# Shaping a nanobody against a Prunus HMA domain

A methionine projects from a helix of the target, an HMA domain-containing protein from Prunus. Around it lie charged side chains, small nonpolar ones and the edge of a strand, and together they form the site our nanobody faces.

Target sequence: MKQKITIEAQIQCDKCRSQAMKIAVAEDGVISVAFQGPNRDKMVITGDGVDAADMAKSLRKKLGYADLVSVEEITEKKA

Starting nanobody: QVQLVESGGGLVQAGGSLRLSCAASERTLNFPAMGWFRQAPGKEREFVAAIRWLFGTTDYADSVKGRFTISRDNNKNTISLQMNSLKPEDTAVYYCAATNLVRLTSDESEYDHWGQGTQVTVSS

Folding the sequences together gives this model.
């Protein structure tokens, strides 16, 4: 199941972003990781079969704040 | 938003060495993977090397294996390409590129951010 996962987190500092990247890349099924937003407080992850709740829990444990903003299922178009 | 800047290019005799560096315009390079591509006059841009940010895993084009080494400089938050045993066919503009993909890729269409390039010229 392909997904787009958006997490808001405390990732404004260099070490915070490095830790967030390490956690995100370690989750099974992750395809891409980007940092976005004008305050660089958004992580956008795409993946296949990713446990978004587990990822958010791991991020929250390490960073102190992580909010799972959305999970969008990406489906192939039939047309 | 993010701009990549290459440096270290120049003119060198065949058999010589050069070291290229790539830095981001922002304080931190936070891409899962980065790489180098090159384009010789009249040719399509081709893959040279890539490195994963976190684990340092590398991949190289067959034409440069054993001669080129890609690395990351943790102190400067930059990546580098050490080019040894240079040949005239290595003459090209070298581009630094970054991708949000967590896997290594040699497909230039999968890289989201690009530098302006630095010229490397290898004379006989």
């Amino acid at each position: 199941m392909k997904q787009k996962i958006t997490i808001e987190a405390q990732i404004q500092c260099d070490k915070c972003r490095s830790q967030a990247m390490k956690i995100a890349v370690a989750e099974d099924g992750v395809i891409s990781v980007a940092f976005q937003g004008p305050n660089r407080d958004k992580m956008v992850i795409t993946g296949d079969g990713v446990d978004a709740a587990d990822m958010a829990k791991s991020l929250r444990k390490k960073l102190g704040y992580a909010d799972l903003v959305s999970v969008e299922e990406i489906t192939e178009k039939k047309a | 938003q993010v701009q990549l800047v290459e440096s270290g290019g120049g003119l060198v005799q065949a058999g010589g060495s050069l070291r290229l560096s790539c830095a981001a315009s922002e304080r931190t390079l936070n891409f899962p993977a980065m790489g180098w591509f090159r384009q010789a006059p009249g040719k399509e841009r081709e893959f040279v090397a890539a490195i994963r940010w976190l684990f340092g895993t590398t991949d190289y084009a067959d034409s440069v294996k054993g001669r080129f080494t890609i690395s990351r400089d943790n102190n400067k938050n930059t990546i580098s390409l050490q080019m040894n045993s240079l040949k005239p066919e290595d003459t090209a503009v070298y581009y630094c590129a970054a991708t949000n993909l967590v896997r290594l890729t040699s497909d230039e269409s999968e890289y989201d951010h690009w530098g302006q390039g630095t010229q490397v010229t290898v004379s006989s």

Every structure and binding outcome here is predicted from computer models, not measured. Numbering runs sequentially along each chain, without an antibody scheme.

At the start, the nanobody's CDR1 loop meets target R17, M21 and F35, while CDR2 lies against the helix at target S18, M21 and K22. CDR3 pairs its backbone with target I31 and V33 in the strand. All edits are to the nanobody, and each design is compared with its parent, the best design so far.

## Design 1

Does predicted binding go up, down or stay flat after L29V and L54V? Up, and this becomes the parent. In CDR2, L54 rested only on target K22, whereas V54 also meets target M21 and V25. The shorter, branched side chain seems to nestle better against the helix. Position 29 in CDR1 makes no lasting contact either way, though its contribution cannot be separated out.

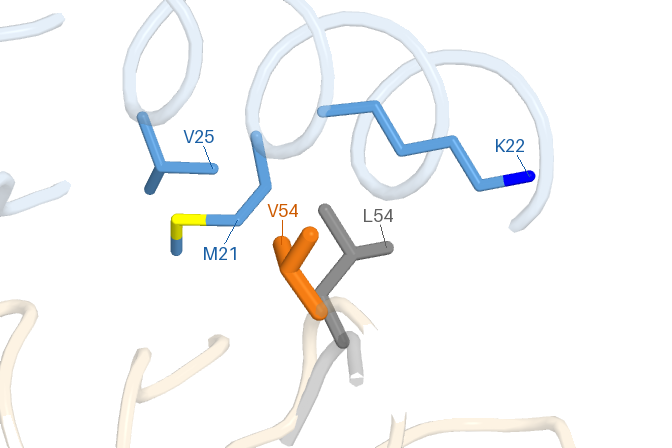
L54V beside target M21, K22 and V25, with the old side chain gray, the new one orange and target residues blue. In every panel, a dashed line is a polar contact in that particular model; the text counts only contacts that most of the models share.

## Design 2

Would you expect T28S, N30D, F55Y and T57D to loosen the hold on the target? No, the modelled hold tightens, and all four carry forward. In CDR1, negatively charged D30 turns a hydrogen bond with target R17 into a salt bridge, while S28 keeps threonine's hydrogen bonds to target R17 and R40. In CDR2, Y55 gains contact with target V25, and position 57 stays off the interface. No single edit can claim the gain.

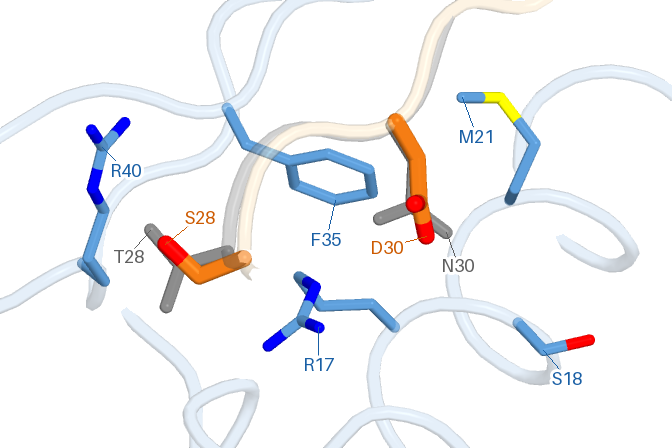
N30D and T28S with target R17, F35 and R40.

## Design 3

Is binding preserved with V29E and L101N? No, it is predicted to fall, so the parent stays. L101 in CDR3 lay against target I31, but polar N101 only grazes target I31 and S32. Losing that nonpolar contact is a plausible cost, since position 29 remains clear of the target.

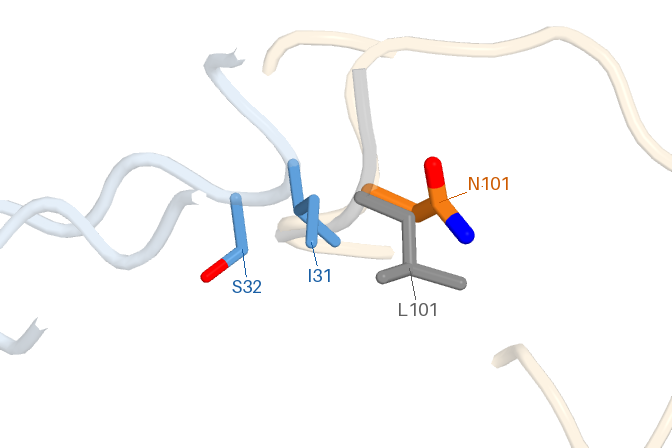
L101N near target I31 and S32.

## Design 4

Do L101K and V102T improve on the parent? No, predicted binding declines sharply. K101 still reaches target I31. T102 keeps the backbone pairing and adds hydrogen bonds to the backbone of target V30 and I31, but loses valine's packing against target V25 and V30. The binder's S28 also loses its bonds to target R17 and R40. New hydrogen bonds need not repay what is given up.

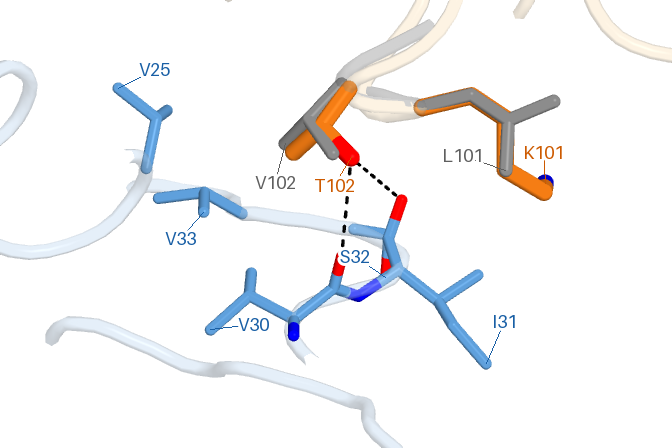
V102T and L101K with target V25, V30, I31 and S32.

## Design 5

Would E26D, S28R, F31I and L101I disrupt binding? Yes, severely in the prediction. D26 keeps the salt bridge to target R40, but R28 loses serine's bonds to target R17 and R40, perhaps because it brings bulk and positive charge toward two arginines. The binder's I31 loses a faint contact with target M21, and I101 only skims the strand.

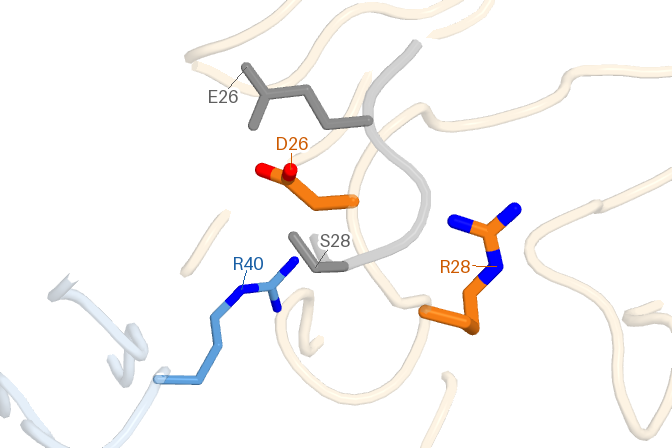
S28R and E26D with target R40, the old binder laid onto the new pose.

## Design 6

Are P32E and L101K neutral together? No, they are predicted to be very detrimental. The model cannot place the binder reliably, so the new contacts are unknown. In the parent, P32 of CDR1 sits against target M21 and L101 against target I31, nonpolar partners that probably suit charged replacements poorly.

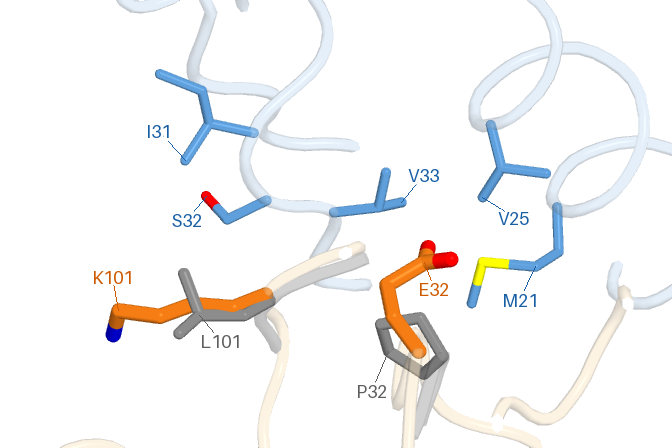
P32E and L101K near target M21 and I31, with the variant laid onto the earlier design's pose.

## Design 7

Which way does binding move after E26Q, V29Q, L101F and V102A? Down, by prediction. F101 keeps contact with target I31 and Q29 brushes the helix, but A102 retains only its backbone bond and packing with target V25. Neutral Q26 gives up the salt bridge to target R40. The binder's S28 loses its bonds, and its R27 comes close to the like-charged target R17 and R40. Any of these could contribute.

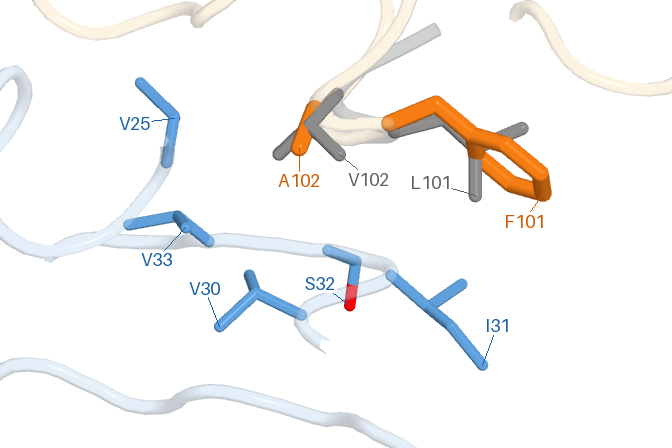
V102A and L101F with target V25, V30, I31 and S32.

## Design 8

Would you expect S28Q, F31L, Y55I and V102F to loosen the hold? Yes, the predicted hold is far weaker, and no dependable pose emerges. V102 fitted among target V25, V30, I31 and S32, where phenylalanine may be too large. With edits in all three loops, that remains a guess.

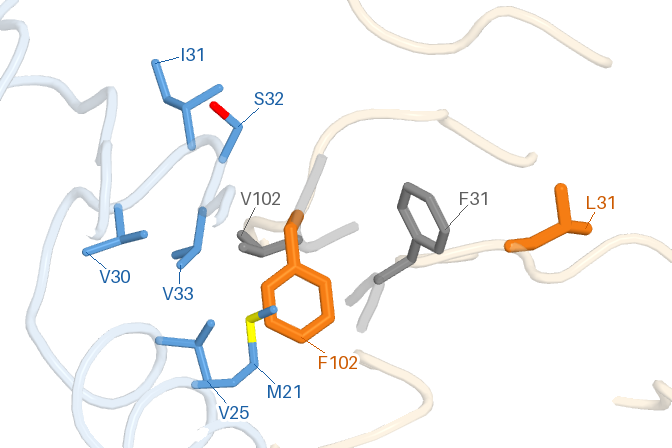
V102F and F31L near target M21, V25, V30 and I31.

## Design 9

Is binding preserved with V54T alone? No, computed binding is reduced. Threonine has nearly valine's shape, with a hydroxyl replacing a methyl group. It keeps contact with target V25 but loses target M21 and K22, and the binder's D30 loses its salt bridge to target R17. This spot appears to prefer a fully nonpolar side chain.

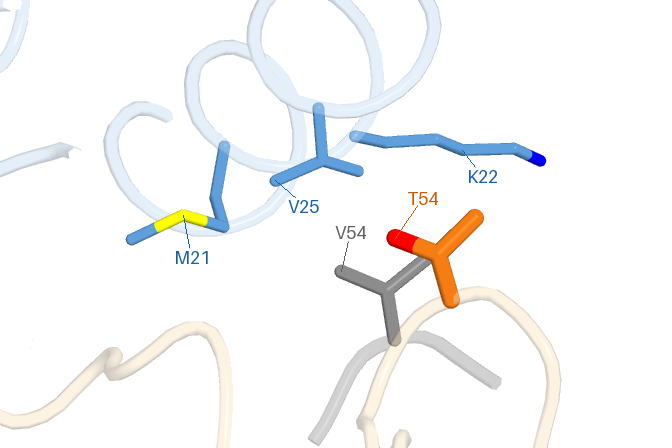
V54T with target M21, K22 and V25.

## Design 10

Do S28T, V54L, L101R and S106G improve binding? No, it is predicted to decline. L54 again reaches only target K22, and T28 loses serine's hydrogen bonds. Threonine made those bonds earlier, so its surroundings probably matter. R101 still touches target I31, while position 106 in CDR3 has no lasting contact before or after.

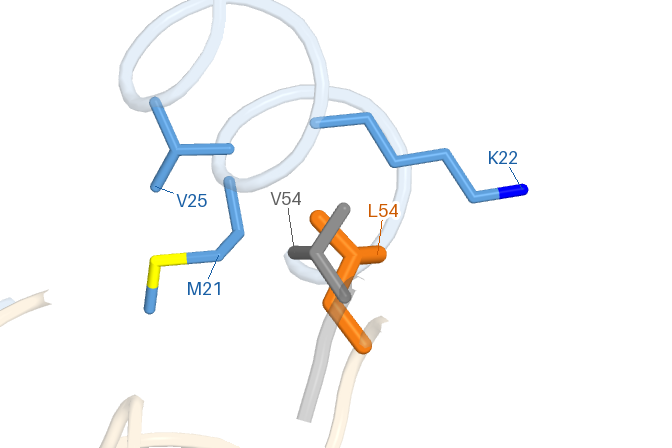
V54L with target M21, K22 and V25.

## Design 11

Would P32A and W53Y disrupt binding? Yes, the predicted loss is large. In CDR2, Y53 keeps tryptophan's contacts with target S18 and M21 and adds a hydrogen bond to that serine. A32, however, hardly reaches target M21, and CDR1 loses links to target R40 and F35. Proline's rigid ring may help shape the loop, though neither edit is tested alone.

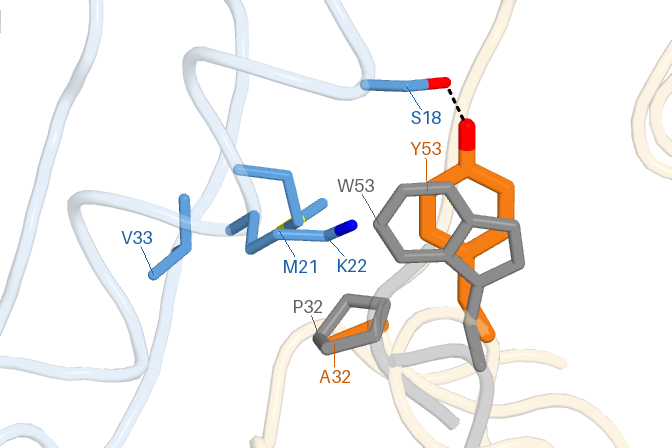
W53Y and P32A with target S18 and M21.

## Design 12

Is D30G a neutral change? Yes, about neutral in the prediction, and the parent keeps D30. Glycine gives up the salt bridge to target R17 and the packing with target F35, leaving only glancing contacts. Exposed salt bridges often earn little, because both charges must shed water to pair, and that may apply here.

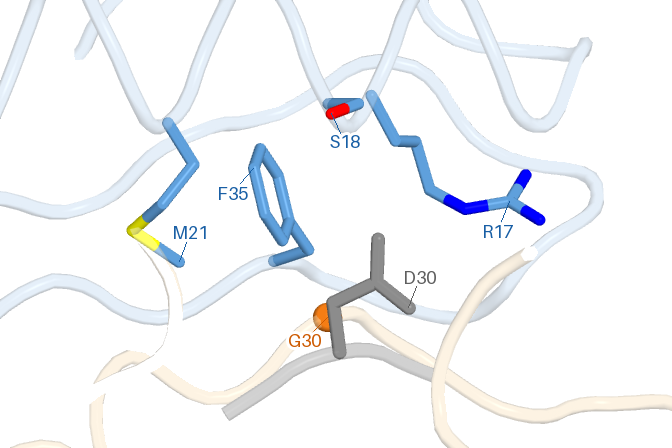
D30G with target R17, M21 and F35.

## Design 13

Does W53L send binding up, down or nowhere? Up, by prediction, making this the new parent. W53 lay against target S18 and M21, yet L53 has no lasting target contact. Meanwhile, the binder's D30 gains packing against target R17. Removing the bulky ring may let neighbouring residues settle, but the contacts do not fully explain the gain.

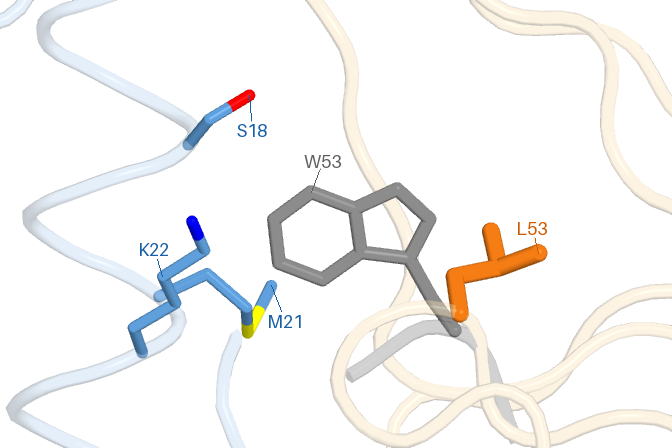
W53L with target S18, M21 and K22.

## Design 14

Would you expect L101R to loosen the hold? Yes, it loosens in the model. Arginine still lies against target I31, but the binder's R27 loses a backbone hydrogen bond to target R17, and V54 loses target V25. This lone edit suggests that leucine seats the whole binder better than a long, charged side chain does.

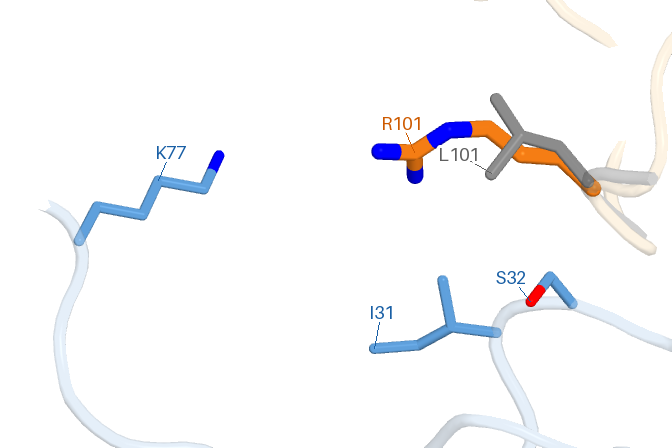
L101R with target I31, S32 and K77.

## Design 15

Is binding preserved with D30T and Y55D? No, predicted binding drops steeply. T30 trades the salt bridge to target R17 for a hydrogen bond and keeps its packing, while D55 loses tyrosine's contact with target V25. Since position 30 tolerated glycine, suspicion falls on replacing the aromatic ring with a charge.

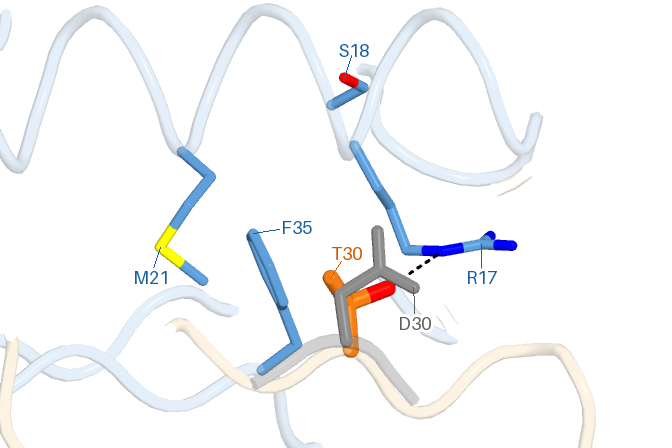
D30T with target R17 and F35.

## Design 16

Does S28A improve on the parent? No, predicted binding is on a par, and S28 stays. Alanine loses the hydrogen bond to target R40 but still rests against it and keeps the backbone bond to target R17. The hydroxyl therefore looks dispensable.

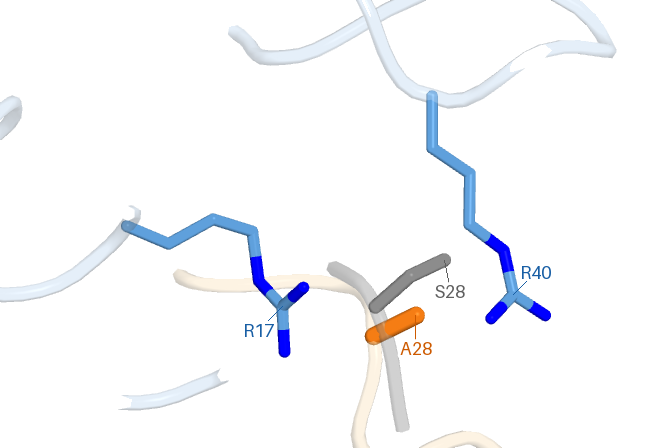
S28A with target R17 and R40.

## Design 17

Would P32N and Y55W disrupt binding? Yes, predicted binding is far worse, and the model finds no trustworthy placement. Polar asparagine replaces the proline against target M21, and a larger ring replaces the tyrosine against target V25. Either could upset the fit along the helix.

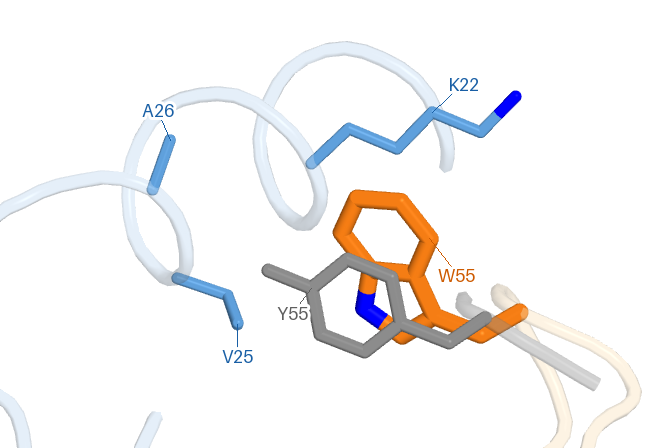
Y55W near target K22, V25 and A26.

## Design 18

Are S28D, P32V, Y55R and L101H neutral as a set? No, they are strongly detrimental in the prediction. The replaced residues touched target R17, R40, M21, V25 and I31, spanning most of the site. With the new pose uncertain, the loss cannot be traced to any one edit.

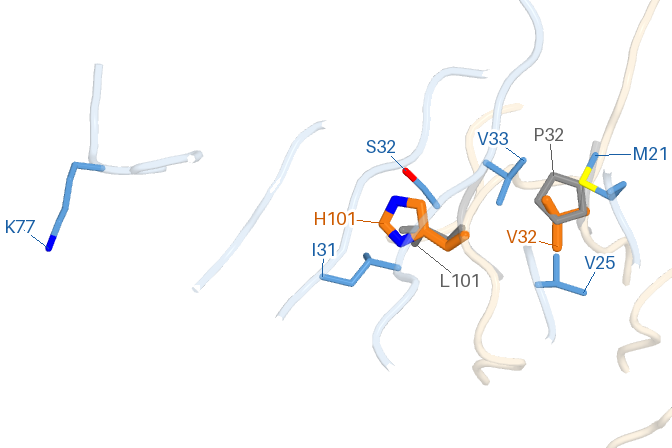
P32V and L101H near target M21 and I31.

## Design 19

Where does binding go after S28V and L101D? Far down, by prediction, so the parent stands. V28 loses serine's contacts with target R17 and R40, and charged D101 only brushes target I31 and S32. The binder's R27 also loses its backbone bond. A new salt bridge from its D30 to target R40 apparently cannot compensate.

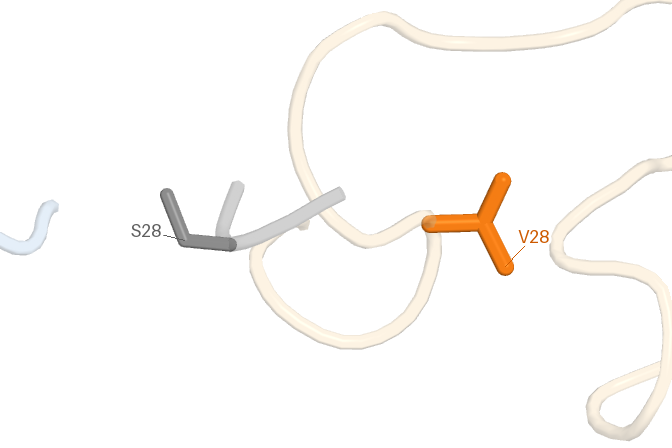
S28V with the old binder laid onto the new pose and no target residue close enough to draw.

## The resulting nanobody

Design 13 is the best overall, carrying T28S, L29V, N30D, W53L, L54V, F55Y and T57D. Its predicted binding is far better than the start's, and its interface is modelled with confidence.

Final nanobody: QVQLVESGGGLVQAGGSLRLSCAASERSVDFPAMGWFRQAPGKEREFVAAIRLVYGDTDYADSVKGRFTISRDNNKNTISLQMNSLKPEDTAVYYCAATNLVRLTSDESEYDHWGQGTQVTVSS

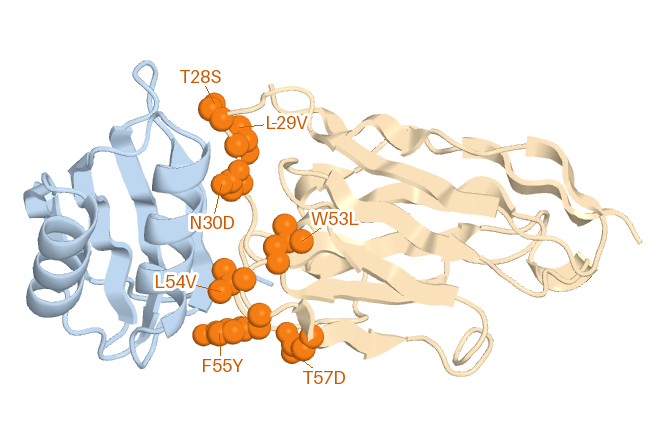
The final complex, with the target pale blue, the binder pale orange and side chains that differ from the start as orange spheres.

## What this target wants

Along the target's strand, the predictions favor backbone pairing from N100 and V102, supported by nonpolar side chains. Valine at 102 fits between helix and strand, and leucine at 101 covers target I31. Every design that replaces either fares worse, although only L101R is tested alone.

Along the helix, they favor proline at 32 against target M21, valine at 54 across target M21, K22 and V25, and tyrosine at 55 against target V25. The evidence for positions 32 and 55 comes from combined edits. Leucine is preferred to tryptophan at 53, despite touching less.

Near target R17 and R40, they favor backbone hydrogen bonds from binder positions 27 and 28, with a small serine or alanine at 28. Aspartate suits position 30, but its salt bridge appears optional.

The predictions argue against polar or charged replacements at the nonpolar contacts, bulk at 28, and giving up close packing for an extra hydrogen bond.